Reading a nanobody interface on a ligase D phosphoesterase domain

A threonine at the end of a short helix lies in the middle of this site, surrounded by side chains of a nanobody (VHH). It belongs to the target, a DNA ligase D 3'-phosphoesterase domain-containing protein from Nocardioides, of which the sequence shown may be one domain.

Target sequence: MSASIFVVQRHRATTLHFDLRLEVDGVLASWAVPKEPSTDPQVKRLAVQVDDHELAHATYEDENKSIWDHGTYDSLTEPDAATAIAAGHLKFELHGARLTGVFALTRTRMNGDPKNWILVKVSGHGG

Starting binder sequence: EVQLVESGGGLVQPGGSLTLSCAASGFTSKDYTMAWYRQAPGKKRELVAAIHRRGWILYMDSVKGRFTISRDNAKNSVYLQMNSLRAEDTAVYYCARLSREKPEPDSWGQGTLVTVSS

The predicted pose of the binder on its target:
């Protein structure tokens, strides 16, 4: 059985950002991350939730958008990733070339905007 | 001229298997993400499987574990092995080349019909 995929696209739009996308129920749940994702547990990244993307978008590249990382992920939040994202907190393990280990996405009410999340590498989950 | 020619469709019983082939010409298929889409009557065309130019693969949920996409760069061809077929898999299957300029296919084949019926 194939695992769920993730991709991080480096996107040179008006400003450089990174699009984190997780396969959830046949679509790509997506966040725009203004700064490069980090494996340092002390680093917190703003992740702005955007519309889901069609699954084929995971392979998309052009002169302004490239695949920065890709791989599979496992949801560590019960009962599943879709429910966790709806509830505003997802703990997940990434199996990428650049991003490995356990991460968390948590919705914050920063500036009162429900689209704002924090992406962080979870400490103590390396082994 | 870019051409994609599908073959291998037909009538098959539930639980059966079928191999679809896509012969590409007018371009080097290994330089592109290639994909299979399908369209059932009254439904929109949907992605079934894709193989990225660097070799990684994705599938729609309903076919994971049953379908396998592959490519043979020497034959400039892409394949879809379909196992454990179900009535819900009945559709016209299209080979597609994904664009490197827009997040959508830029070339399609004519389609090959797969009918899964007892």
């Amino acid at each position: 059985m194939s695992a769920s995929i993730f991709v991080v696209q480096r996107h040179r739009a008006t400003t450089l950002h990174f699009d984190l996308r997780l396969e959830v129920d046949g679509v790509l749940a997506s966040w725009a991350v203004p700064k490069e994702p980090s494996t340092d547990p002390q680093v917190k990244r703003l992740a702005v939730q955007v519309d889901d993307h069609e699954l084929a978008h995971a392979t998309y590249e052009d002169e302004n958008k490239s695949i920065w990382d890709h791989g599979t992920y496992d949801s560590l939040t019960e009962p599943d990733a879709a429910t966790a994202i709806a509830a505003g907190h997802l703990k997940f393990e990434l199996h990428g070339a650049r991003l490995t280990g356990v991460f968390a996405l948590t919705r914050t009410r920063m500036n009162g905007d429900p689209k704002n999340w924090i992406l962080v590498k979870v400490s103590g989950h390396g082994g | 001229e870019v051409q994609l020619v599908e073959s291998g469709g037909g009538l098959v019983q539930p639980g059966g298997s079928l191999t679809l082939s896509c012969a590409a010409s007018g371009f080097t298929s290994k330089d592109y993400t290639m994909a299979w889409y399908r369209q059932a009557p009254g439904k929109k065309r949907e992605l079934v499987a894709a193989i990225h130019r660097r070799g990684w693969i994705l599938y729609m949920d309903s076919v994971k574990g049953r379908f396998t996409i592959s490519r043979d760069n020497a034959k400039n061809s892409v394949y879809l092995q379909m196992n454990s077929l179900r009535a819900e898999d009945t559709a016209v299957y299209y080979c597609a080349r994904l664009s490197r300029e827009k997040p959508e296919p830029d070339s399609w084949g004519q389609g090959t019909l797969v009918t899964v019926s007892s």

Each mutation's effect is inferred from a predicted complex, so structures and outcomes alike are computed, not measured. Numbering runs sequentially along each chain and follows no antibody scheme.

The central threonine is target Thr59, and at the start binder Thr33, His52, Trp56 and Leu58 all rest against it. In the adjoining loop, target Tyr60 meets the binder's CDR3 and target Glu61 meets CDR2. Each step modifies, and is compared with, the best variant so far, called the working design.

Step 1. What does p.Thr33Leu do in the binder's CDR1?

Prediction: A large loss. Binder Thr33 sits against target Thr59, whereas the leucine variant cannot be placed reliably on the target. Leucine is longer and has no hydroxyl, so it may fit this spot poorly. Threonine stays.

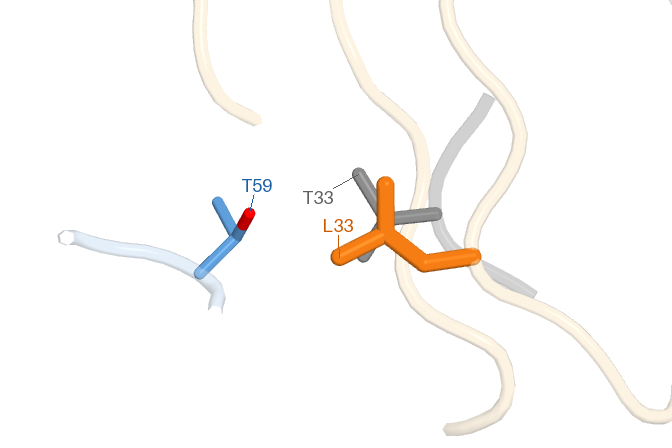
The site of p.Thr33Leu, with the old side chain in gray, the new one in orange and target Thr59 in blue. Dashes in these pictures mark polar contacts in a single prediction; the description keeps to bonds found in a majority of the models.

Step 2. How does p.Tyr59Phe, in the binder's CDR2, fare?

Prediction: It outperforms the start in silico and becomes the working design. Either ring only grazes target Glu23 and Leu55, so the contacts do not explain why removing the hydroxyl helps.

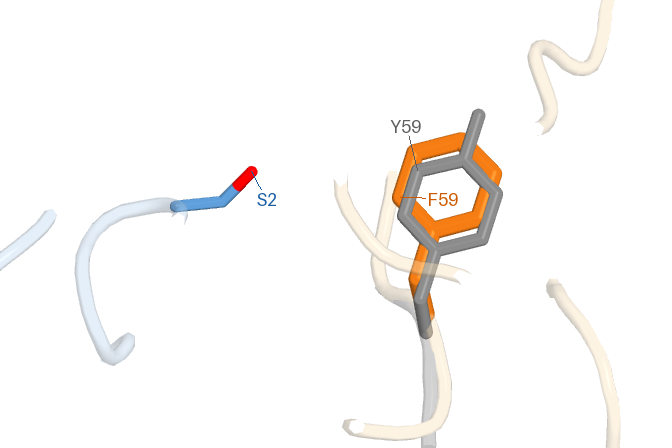
Binder mutation p.Tyr59Phe, shown with target Ser2.

Step 3. What follows from p.Trp56Leu in CDR2?

Prediction: The modelled interaction gets much weaker, and tryptophan is kept. Binder Trp56 lies across target Ala58, Thr59 and His70; with leucine, no dependable complex emerges. A smaller aliphatic group probably cannot cover the surface that the broad indole ring does.

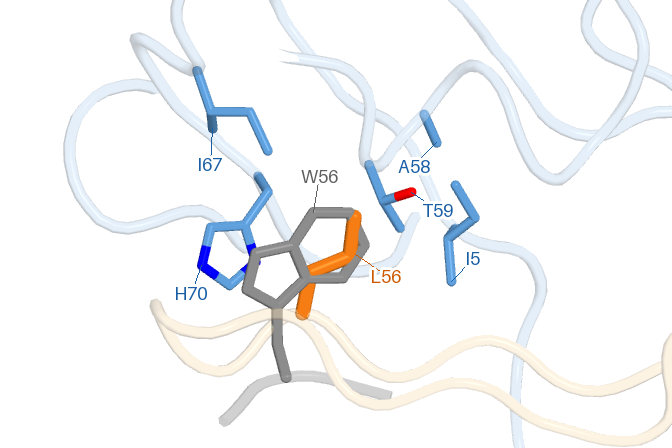
Binder mutation p.Trp56Leu among target Ile5, Ala58, Thr59, Ile67 and His70.

Step 4. Does p.His52Leu, also in CDR2, help or hurt?

Prediction: It is computed to be strongly unfavorable and is dropped. Binder His52 touches target Thr59 and hydrogen-bonds to target Glu61. Leucine's side chain cannot form that bond, which may be why the variant's placement becomes uncertain.

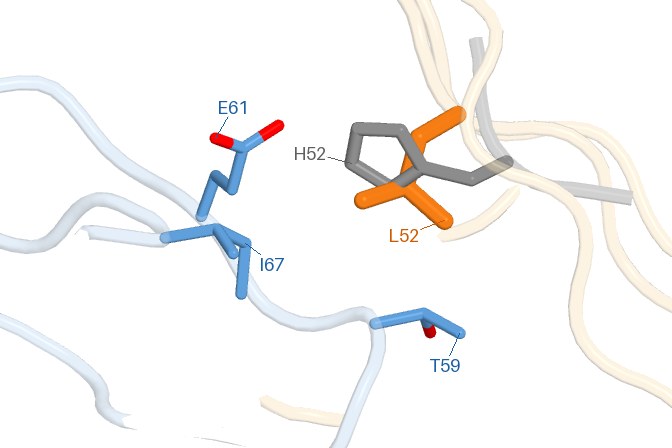
Binder mutation p.His52Leu beside target Thr59, Glu61 and Ile67.

Step 5. What is the effect of p.Glu101Ile in CDR3?

Prediction: A large predicted loss, so glutamate remains. Binder Glu101 makes a backbone hydrogen bond to target Tyr60, and the isoleucine variant has no trustworthy docked arrangement. A side chain can influence a backbone contact: beta-branched isoleucine may disfavor the loop shape that the bond needs.

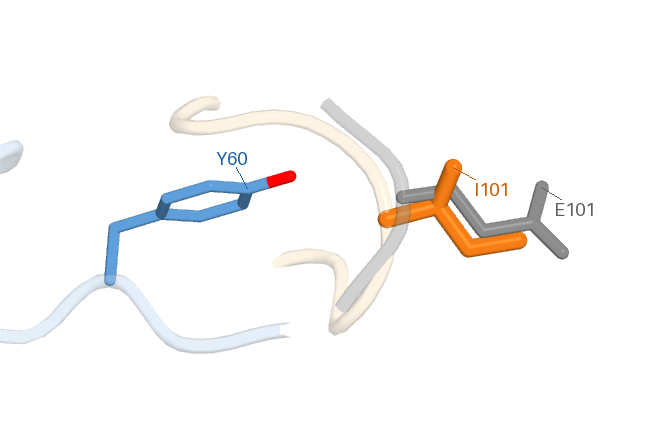
Binder mutation p.Glu101Ile near target Tyr60.

Step 6. What happens with a larger ring in CDR2, p.Phe59Trp?

Prediction: The variant underperforms by a wide margin in silico. Binder Phe59 only brushes target Glu23 and Leu55, yet tryptophan leaves the binding geometry unresolved. Its bulk may disturb the nanobody's own packing. Phenylalanine is retained.

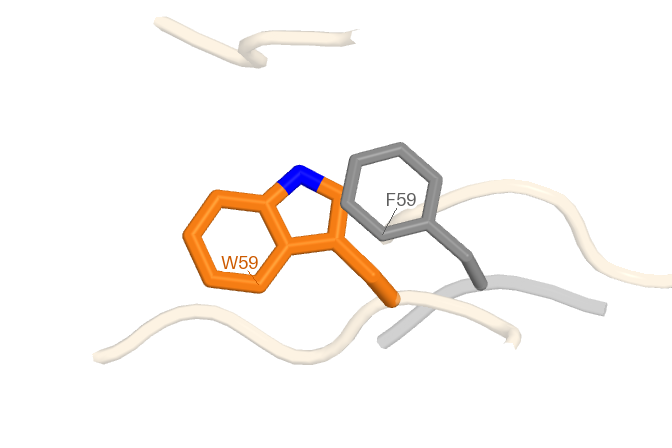
Binder mutation p.Phe59Trp, with no target residue near enough to draw.

Step 7. How does the pair p.Lys30Ser/p.Leu58Ile, in CDR1 and CDR2, perform?

Prediction: A large predicted gain, and both mutations enter the working design. Binder position 30 has no lasting contact with the target as lysine or serine. Binder Ile58 keeps leucine's contacts with target Leu55 and Thr59 and also reaches target Ile5. Better hydrophobic fit is a plausible reason, but the mutations come together, so neither can take the credit alone.

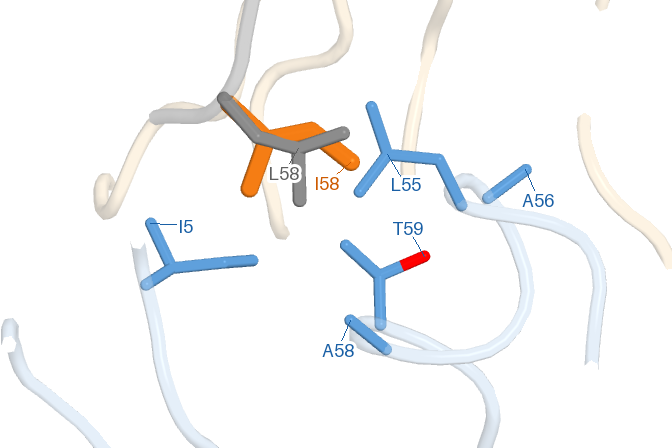
Binder mutation p.Leu58Ile with target Ile5, Leu55, Ala56, Ala58 and Thr59.

Step 8. What does p.Pro103Tyr do in CDR3?

Prediction: Computed affinity falls sharply, and proline stays. Binder Pro103 nestles against target His57 and Tyr60, while the tyrosine variant finds no convincing position. Proline likely supplies both a compact contact surface and a constraint on the loop.

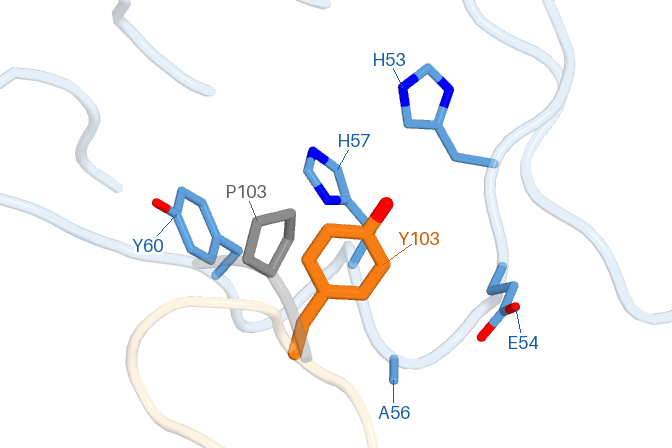
Binder mutation p.Pro103Tyr with target His53, Glu54, Ala56, His57 and Tyr60.

Step 9. How does p.His52Leu fare now that the binder carries Ser30 and Ile58?

Prediction: Again a large loss in silico. Histidine's contact with target Thr59 and its hydrogen bond to target Glu61 give way to an uncertain complex. The changes elsewhere do not appear to compensate, and binder His52 is kept.

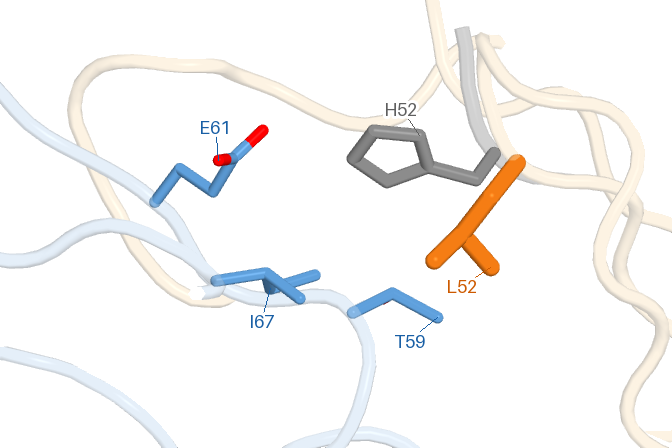
Binder mutation p.His52Leu in the updated background, with target Thr59, Glu61 and Ile67.

Step 10. What comes of placing an amide in CDR1 with p.Thr33Gln?

Prediction: The modelled interaction becomes far weaker, so the mutation is set aside. Glutamine hydrogen-bonds to target Thr59, where the binder's threonine makes a packing contact. A new hydrogen bond need not repay the loss of a close fit, especially from a long, flexible side chain.

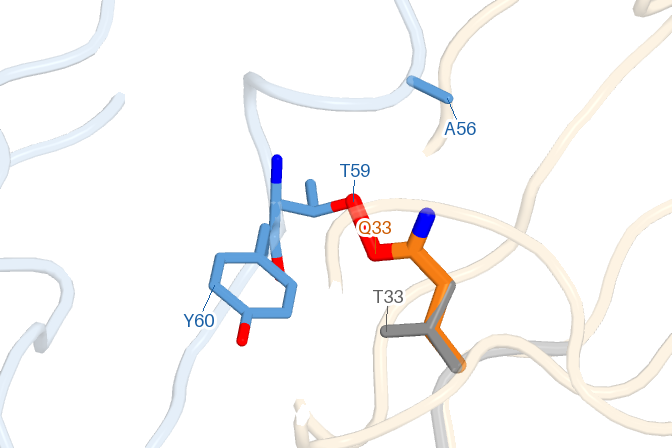
Binder mutation p.Thr33Gln facing target Ala56, Thr59 and Tyr60.

Step 11. And the shorter amide, p.Thr33Asn?

Prediction: It is computed to be unfavorable, though less severely. Asparagine trades packing against target Thr59 for a hydrogen bond to that residue's backbone, and binder Pro103 loses its contact with target Tyr60. Leucine, glutamine and asparagine all trail threonine, suggesting that its short, beta-branched shape matters. Binder Thr33 stays.

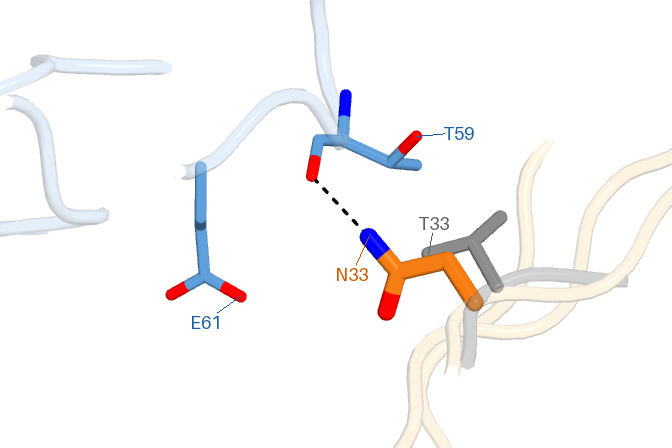
Binder mutation p.Thr33Asn next to target Thr59 and Glu61.

Step 12. What does removing a CDR2 charge with p.Arg53Asn do?

Prediction: Modelled affinity is essentially unchanged, and the working design keeps arginine. The salt bridge to target Glu61 dwindles to a marginal contact, while binder Trp56 gains packing against target Ile5. These changes may offset each other, or the bridge may contribute little.

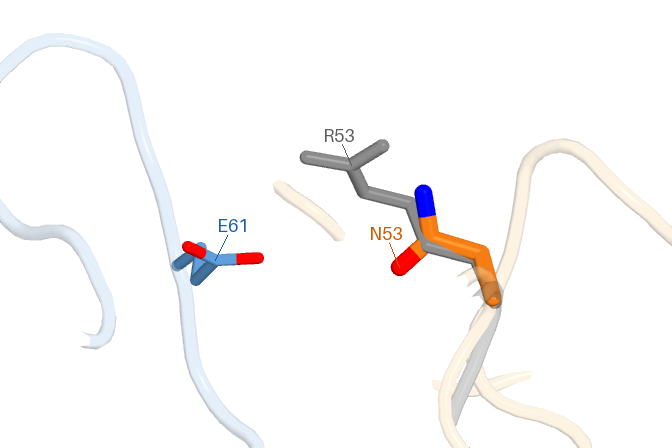
Binder mutation p.Arg53Asn beside target Glu61.

Step 13. How does a small polar residue fare in CDR2, with p.Phe59Thr?

Prediction: It underperforms heavily in silico and is not kept. The light contacts of binder Phe59 with target Glu23 and Leu55 disappear, but they seem too slight to explain the loss. Since phenylalanine also beats tyrosine and tryptophan, a plain ring of this size may best support the binder's local structure.

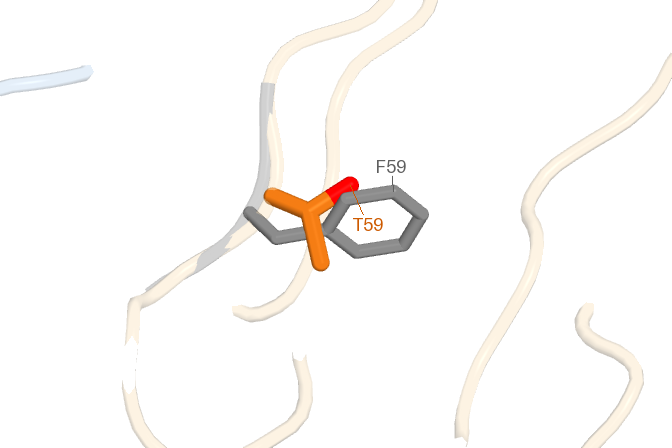
Binder mutation p.Phe59Thr, with no target residue close enough to show.

Step 14. What results from p.His52Phe/p.Ser99Asp, in CDR2 and CDR3?

Prediction: A large predicted loss, and neither mutation is carried forward. Beforehand, binder His52 contacts target Thr59 and Glu61, and binder Ser99 skims target Tyr60 and Glu61; afterward, the complex cannot be modelled with confidence. Phenylalanine lacks histidine's hydrogen bonding, and aspartate may repel target Glu61. Either or both could be responsible.

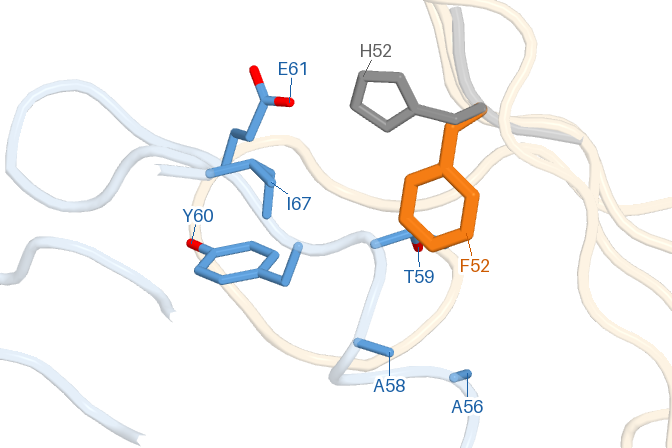
Binder mutation p.His52Phe, laid onto the earlier design's pose, with target Ala56, Ala58, Thr59, Tyr60, Glu61 and Ile67.

Step 15. What is the effect of p.Leu98Met in CDR3?

Prediction: The modelled interaction gets stronger, and methionine joins the working design. Binder Leu98 lightly touches target Ala56 and Thr59, and methionine retains only the faint contact with Ala56. The contacts do not account for the gain.

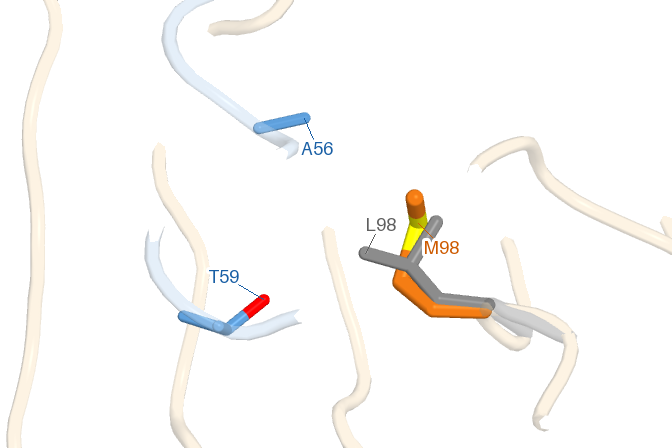
Binder mutation p.Leu98Met near target Ala56 and Thr59.

The best design of the series carries p.Lys30Ser/p.Leu58Ile/p.Tyr59Phe/p.Leu98Met. It far outperforms the start in silico, and its interface is predicted with confidence.

Final binder sequence: EVQLVESGGGLVQPGGSLTLSCAASGFTSSDYTMAWYRQAPGKKRELVAAIHRRGWIIFMDSVKGRFTISRDNAKNSVYLQMNSLRAEDTAVYYCARMSREKPEPDSWGQGTLVTVSS

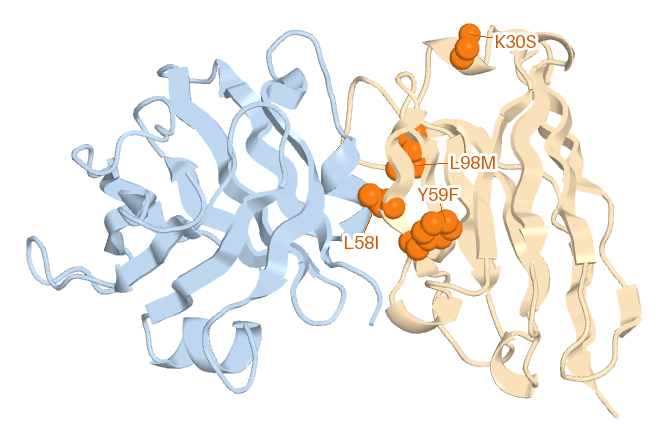
The whole final complex, with the target in pale blue, the binder in pale orange and the side chains that differ from the start as orange spheres.

The predictions favor a binder that closely surrounds target Thr59. That means a compact threonine at binder position 33, a histidine at 52 that also hydrogen-bonds to target Glu61, and a broad tryptophan at 56, which in the final model also covers target Ile67 and His70. Binder Ile58 extends the hydrophobic contact to target Ile5, though it is tested only together with Ser30. In CDR3, the favored arrangement keeps binder Glu101 and Pro103, with backbone hydrogen bonds linking positions 101 and 102 to target Tyr60. Framework Leu47 meets target Leu55 and Ala56, and framework Lys64 pairs with target Glu23, but neither is varied here.

At the margins, the predictions prefer phenylalanine at binder position 59 and methionine at 98, and accept either arginine or asparagine at 53. They disfavor leucine at 33, 52 or 56, amides at 33, tryptophan or threonine at 59, isoleucine at 101 and tyrosine at 103.